Student: The target is an FAD-binding PCMH-type domain-containing protein: MKPPHFEYHAPTSVEEACALLSSLEDAKVLAGGQSLVPLLNFRLARPAHLVDINRIPNLDRIYERDGGVAVQALARQADVEDSQLAARRCPLLVSAVRLVAHRVIRNRGTVCGSLAHADPASELPAVLLALRGHVVARSTRGSRIIPAGDFFTGVMETRLAHDELLVEAWFPASTGRFAIAEESRRHGDFALAGAVRYGDRLALFGVAPTPVLADRIDPTHGLQPSGDLEASPEFRLHLVRVLTEKVFAA

The starting minibinder is: GDDDDDYSYDDWKYYYEYMIKTALRYFKYEIRHIKKNKKKGGDFEYLKEQLRRLLRYFQFFARFFSDDDDDDSRDFFDDSFRLIQWLLRLLGI

Predicted complex (target, then binder):
Amino acid sequence: MKPPHFEYHAPTSVEEACALLSSLEDAKVLAGGQSLVPLLNFRLARPAHLVDINRIPNLDRIYERDGGVAVQALARQADVEDSQLAARRCPLLVSAVRLVAHRVIRNRGTVCGSLAHADPASELPAVLLALRGHVVARSTRGSRIIPAGDFFTGVMETRLAHDELLVEAWFPASTGRFAIAEESRRHGDFALAGAVRYGDRLALFGVAPTPVLADRIDPTHGLQPSGDLEASPEFRLHLVRVLTEKVFAA
Amino acid sequence: GDDDDDYSYDDWKYYYEYMIKTALRYFKYEIRHIKKNKKKGGDFEYLKEQLRRLLRYFQFFARFFSDDDDDDSRDFFDDSFRLIQWLLRLLGI
């Protein structure tokens, strides 16, 4: 399979990348490529331009900020998985990363890329929401912070503007009681349903267009999950109840 | 980098399975979006053509890995084939 034709750009600074995103029509950012490249190969994404940020130096850090963990745009999921800082300050994030696909994908896939892709079944968006984290977007107008509660707006839709680069995600410290659990057909598959617990907070994924906060006592309230060949809506609601009990028993 | 060149047969097989699953999830969401909004035209026909291309690629991929007696591999191919057929039926084929 060959992707459609596109113009390729490899900026060497965030400022150059933002200038490209501002001036080009129909551009997509390439970071880890684990969500975008499959879509290009099957011509499901047909951008006129690719802006490859992998040559930007000092954009792959995992560092401590405001008591939490900041994860820059090129930090790979595998790097977070192996990070002693992340394990110490935000062990929920490390636990969630281990559920993402297999290591072969995590070697290239980025945390920020997963957040920007915003697949309803993705684990990391739900973790960001449960922890009340945020992302940092850069453009030619400067930087802005977008809280997790505002960032995910629909199926594979976010508040990130077309001329913005997601440069960092921030995860608050999660040294309190936490758990994450999901149900999938096979290890490394996309979740049919999933639950993230931190303290008394519950976030769900795989059962709504976006990650959602839910009530521990009535976790299916207001949910209308989609059905498909993998699971009926009723089975997904059942999984929400089971997974909620599981994460609060931990 | 150099670590990418050391991937095993099982790593490459999983990688291609992951790529196919990622594409199928996108098809599922796009078809649902189009049907929910009752849109017609070029985007709908374009998705049909790309889904037929994916089916041909998947049939080739399945033959390439058909010597694998692993139950998980057979479940992946069966589930993916059923999903592709279900998506084609949603498109009216």

How does it sit?

Tutor: Its first helix lies across the target's V104, I105, P38, L44 and F190, with binder R25 forming a salt bridge to target D119. The second helix meets the target's F42 and R43; the third reaches its R185, R186 and L229. All structures and binding effects here are computed, and none has been measured.

Student: After the binder swaps Y14->L, Y18->L, K28->R and Y46->M, does binding go down?

Tutor: Yes, predicted binding drops, so the start remains our baseline. The leucines cover less than the tyrosines, giving up contact with target A101 and F190 and hydrogen bonds to the H102 and G188 backbone. Binder M46 loses hydrogen bonds to target R43 and R46. Binder R28 adds a salt bridge to target E230, apparently too little to compensate.

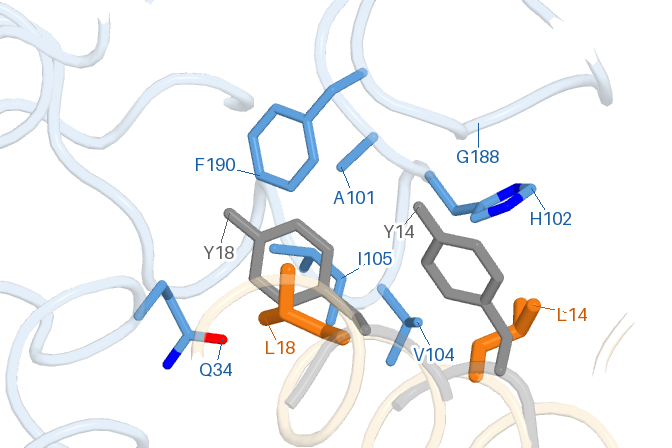
Y14->L and Y18->L near target H102, I105 and F190, with old side chains gray, new ones orange and target residues blue. Dashes in these pictures mark polar contacts in a single prediction; only those that persist from model to model count as bonds in the text.

Student: Is binding worse or better with R25->P, Y29->E, Q50->M and D79->N?

Tutor: Far worse, in the prediction, and no reliable pose emerges. Binder R25 and Y29 normally bond to target D119, and binder D79 to target R185 and R186. Proline may disrupt the helix and glutamate may repel D119, but this step cannot separate the causes.

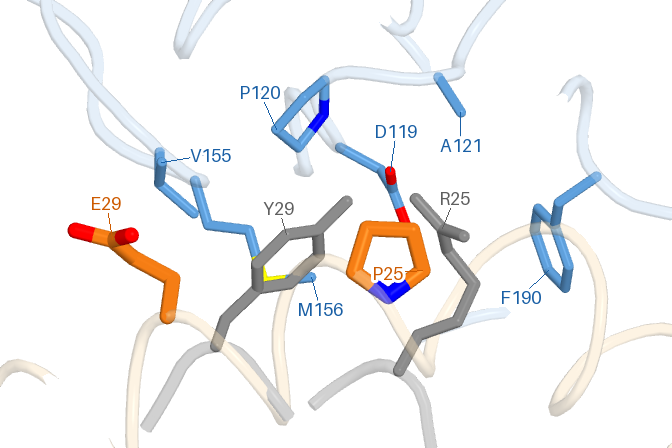
Y29->E and R25->P laid onto the baseline's pose, near target D119, P120 and F190.

Student: Might Y7->F, Y29->F, R32->Q and Y57->R be expected to weaken binding?

Tutor: No; predicted binding is similar, and the baseline stays. Binder F29 still rests against target P120, V155 and M156 without the hydrogen bond to D119. Binder F7 and Q32 also shed polar links, suggesting these are dispensable, while R57 keeps contact with target F42.

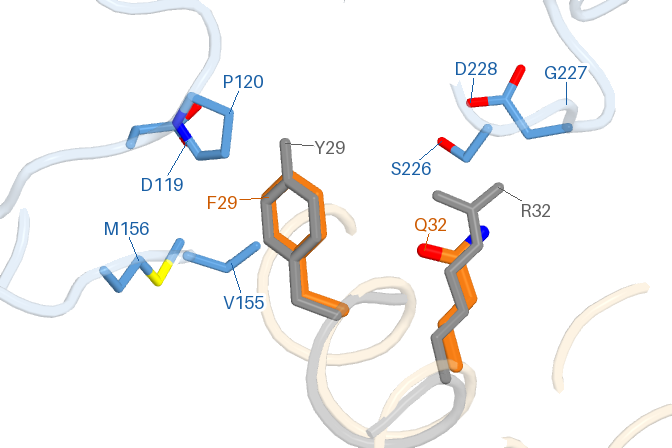
Y29->F and R32->Q near target D119, V155 and D228.

Student: After Y7->I, Y46->F, L54->F and D72->A, does binding fall?

Tutor: No, it is modelled as level, so these swaps are not kept. Binder F46 loses its hydrogen bonds but still lies against target R46, and binder I7 lets go of target V104. A new salt bridge from binder E17 to target R186 may offset the one binder D79 loses.

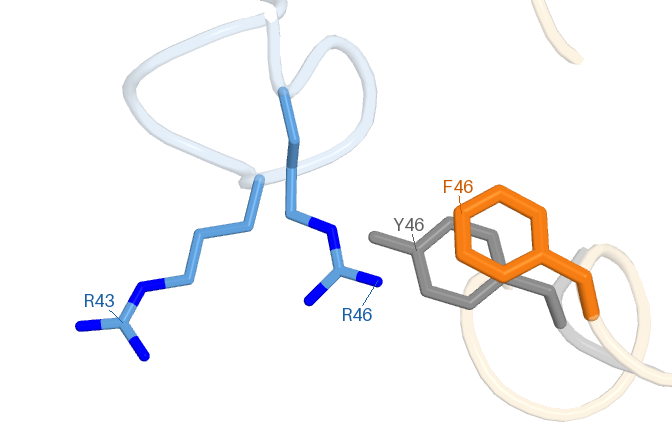
Y46->F beside target R43 and R46.

Student: Is binding worse or better with R25->M and F27->R?

Tutor: Much worse, as computed, with no dependable placement. Methionine cannot form the salt bridge to target D119, and arginine puts charge where phenylalanine meets the target's nonpolar L44. Either could be responsible, though both steps that lose the pose replace binder R25.

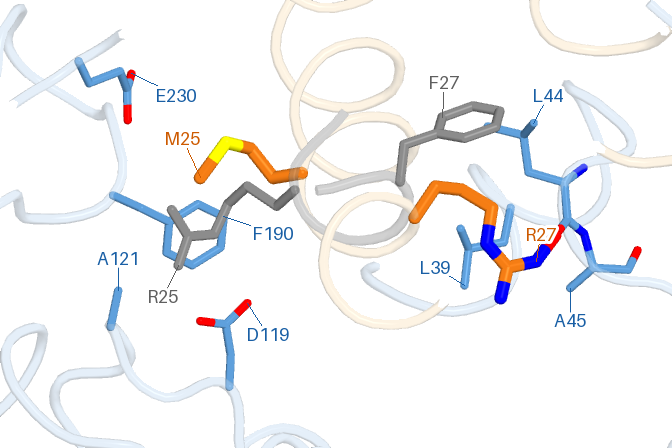
F27->R and R25->M near target L44, D119 and F190.

Student: Might the variant with K21->L, T22->Y, R25->Y and L54->I bind more poorly?

Tutor: Yes, poorer binding is expected. Both new tyrosines hydrogen-bond to target D119, but the salt bridge is gone. Neutral bonds may be a poor substitute for paired charges, or the rings may crowd the area beside target F190.

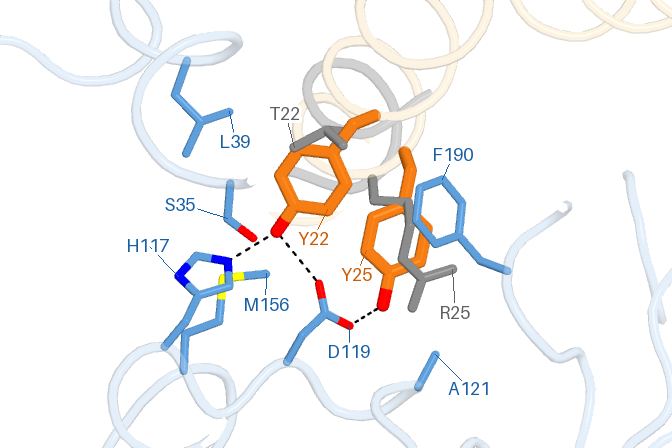
T22->Y and R25->Y near target H117, D119 and F190.

Student: After Y18->L and W86->V, does binding go down?

Tutor: Yes, it is predicted to. Binder L18 no longer reaches target Q34 and A101, and binder V86 loses target D228. Both steps containing Y18->L fare worse, hinting that this broad patch suits a ring, though neither isolates that swap.

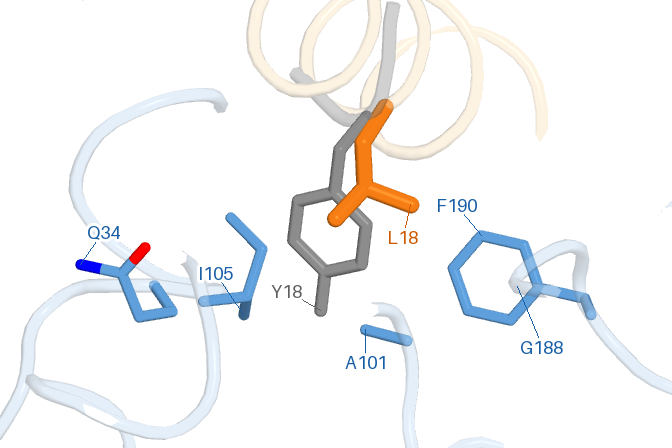
Y18->L near target Q34, A101, I105 and F190.

Student: Is binding worse or better with K21->S and Y26->V?

Tutor: Better, by prediction, and this becomes the baseline. Binder S21 still touches target F190 without holding a positive charge near target R186. Binder V26 retains target L39 and L44 and adds M156. Reduced repulsion and a closer nonpolar fit may both contribute.

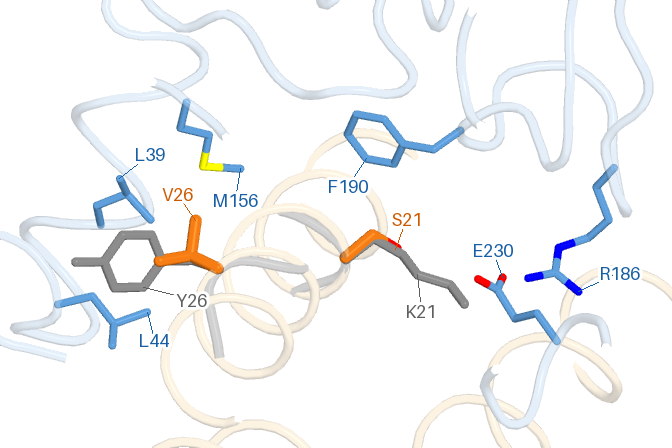
Y26->V and K21->S near target L39, L44, M156 and R186.

Student: Might adding G1->S, D4->V, Y14->L and T22->V weaken binding?

Tutor: No; stronger binding is expected, and all four swaps carry forward. Binder V22 replaces a hydroxyl with a methyl and touches target F190 as well as P38, plausibly suiting those nonpolar neighbours. Binder V4 settles against target R108. Binder L14 covers less than tyrosine, so it may simply be tolerated.

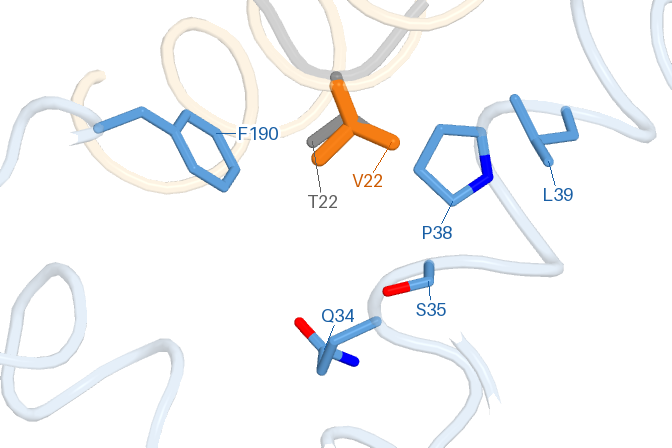
T22->V near target P38 and F190.

Student: After Y15->R and K28->L, does binding drop?

Tutor: No, computed binding stays level, and the baseline stands. Binder position 15 shifts from target I105 to V104. Binder L28 gives up the salt bridge to target D228 but also removes a like charge near R236, and those effects may cancel.

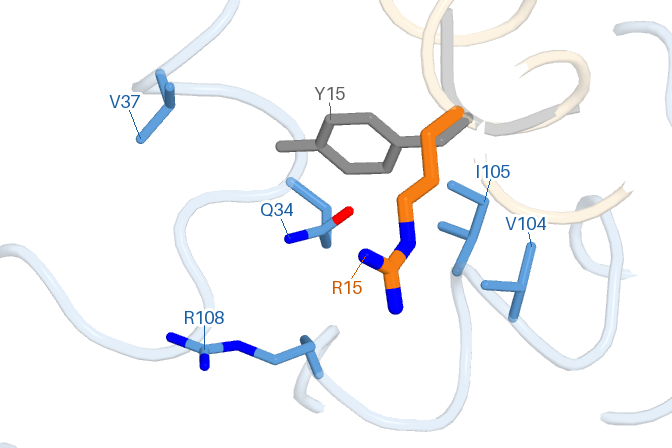
Y15->R near target V104 and I105.

Student: Is binding worse or better with Y29->H, E30->R, I34->A and L83->M?

Tutor: Better, as modelled, making this the new baseline. Binder R30 lies against target L44 and hydrogen-bonds to its backbone, where glutamate makes no lasting contact. Binder M83 reaches target E230, and binder D2 pairs with target R108. These gains may outweigh the smaller H29 touching only target V155; binder A34 sits away from the interface.

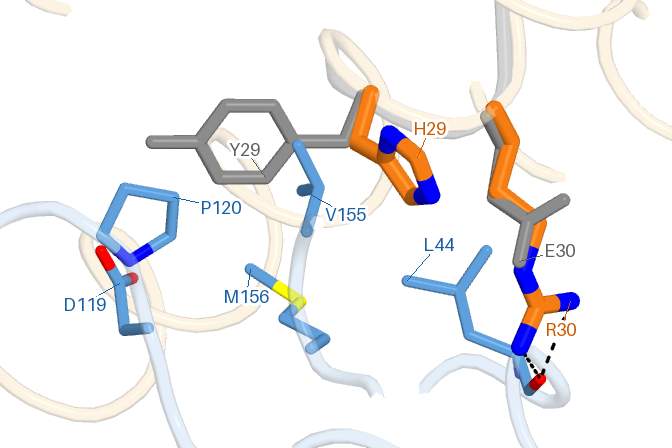
Y29->H and E30->R near target L44 and V155.

Student: Might the variant with D11->E, L14->M, V22->N and F76->D bind more poorly?

Tutor: Yes, weaker binding is expected, so it is dropped. Binder N22 loses target P38, perhaps because a polar amide suits that surface poorly, and binder M14 loses target V104. A new salt bridge from binder D76 to target R186 does not rescue the step.

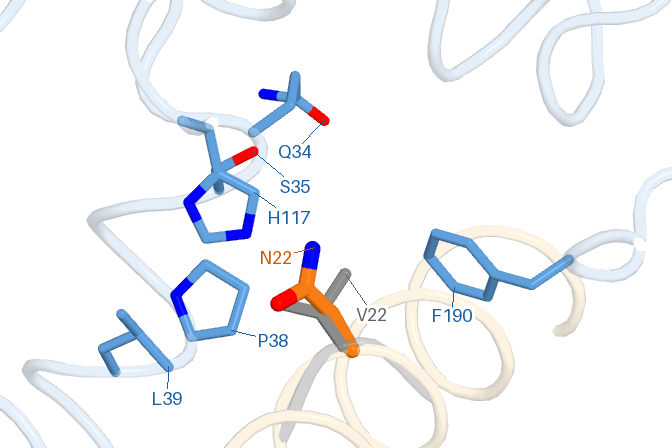
V22->N near target P38 and F190.

Student: After M19->N and R74->I, does binding decline?

Tutor: No, predicted binding is about the same, leaving the baseline in place. Binder N19 keeps target P38 but loses N41, apparently a minor contact. Binder position 74 has no stable contact either way.

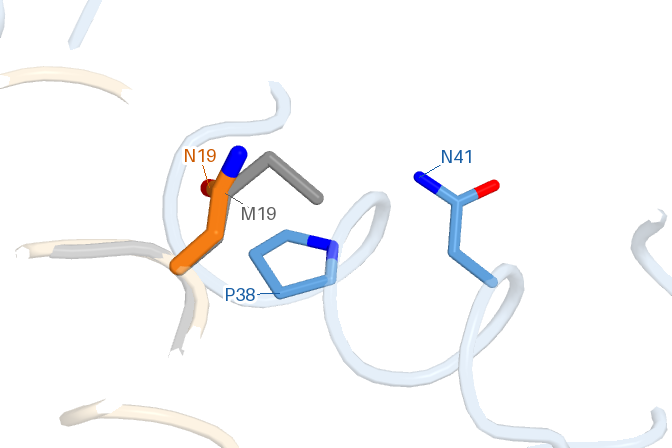
M19->N beside target P38 and N41.

Student: Is binding worse or better with S21->T, Q50->R, F76->L and D79->S?

Tutor: Worse, according to the prediction. Binder R50 brings positive charge near target R43, while binder S79 forfeits the salt bridges to target R185 and R186. Binder T21 and L76 keep their partners, so charge seems the likelier explanation.

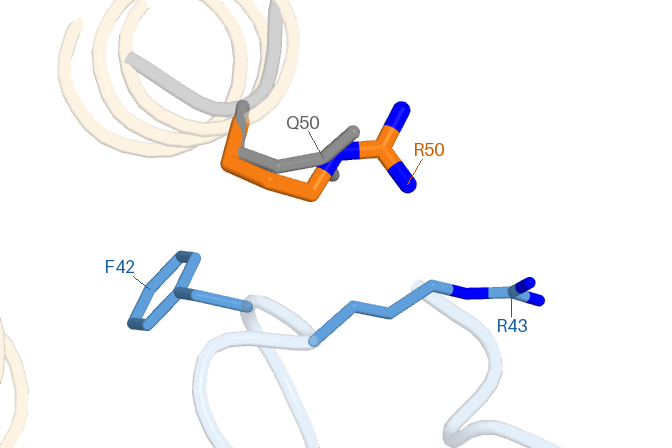
Q50->R beside target F42 and R43.

Student: Which design comes out best overall?

Tutor: The one carrying G1->S, D4->V, Y14->L, K21->S, T22->V, Y26->V, Y29->H, E30->R, I34->A and L83->M. It is predicted to bind far better than the start, with a confidently modelled interface: SDDVDDYSYDDWKLYYEYMISVALRVFKHRIRHAKKNKKKGGDFEYLKEQLRRLLRYFQFFARFFSDDDDDDSRDFFDDSFRMIQWLLRLLGI

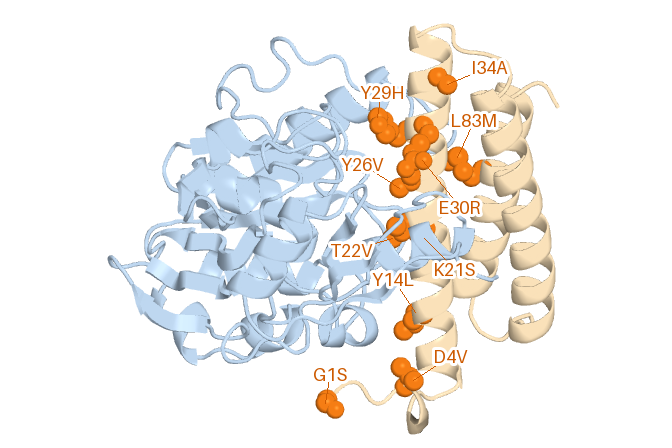
The final complex, with the target pale blue, the binder pale orange and side chains that differ from the start as orange spheres.

Student: What does this target want from a binder?

Tutor: The swaps come in groups, so individual roles are inferred. The predictions favor a first helix with arginine at 25 for target D119, an aromatic ring at 18, and compact nonpolar residues at 22 and 26 for target P38, F190, L39 and L44. They also favor a small neutral residue at binder position 21, arginine at 30 for the backbone of target L44, and an acid at 79 facing target R185 and R186. They argue against replacing binder R25, shrinking Y18, putting tyrosine or asparagine at 22, charging position 27, or placing positive charge beside target R43 or R186.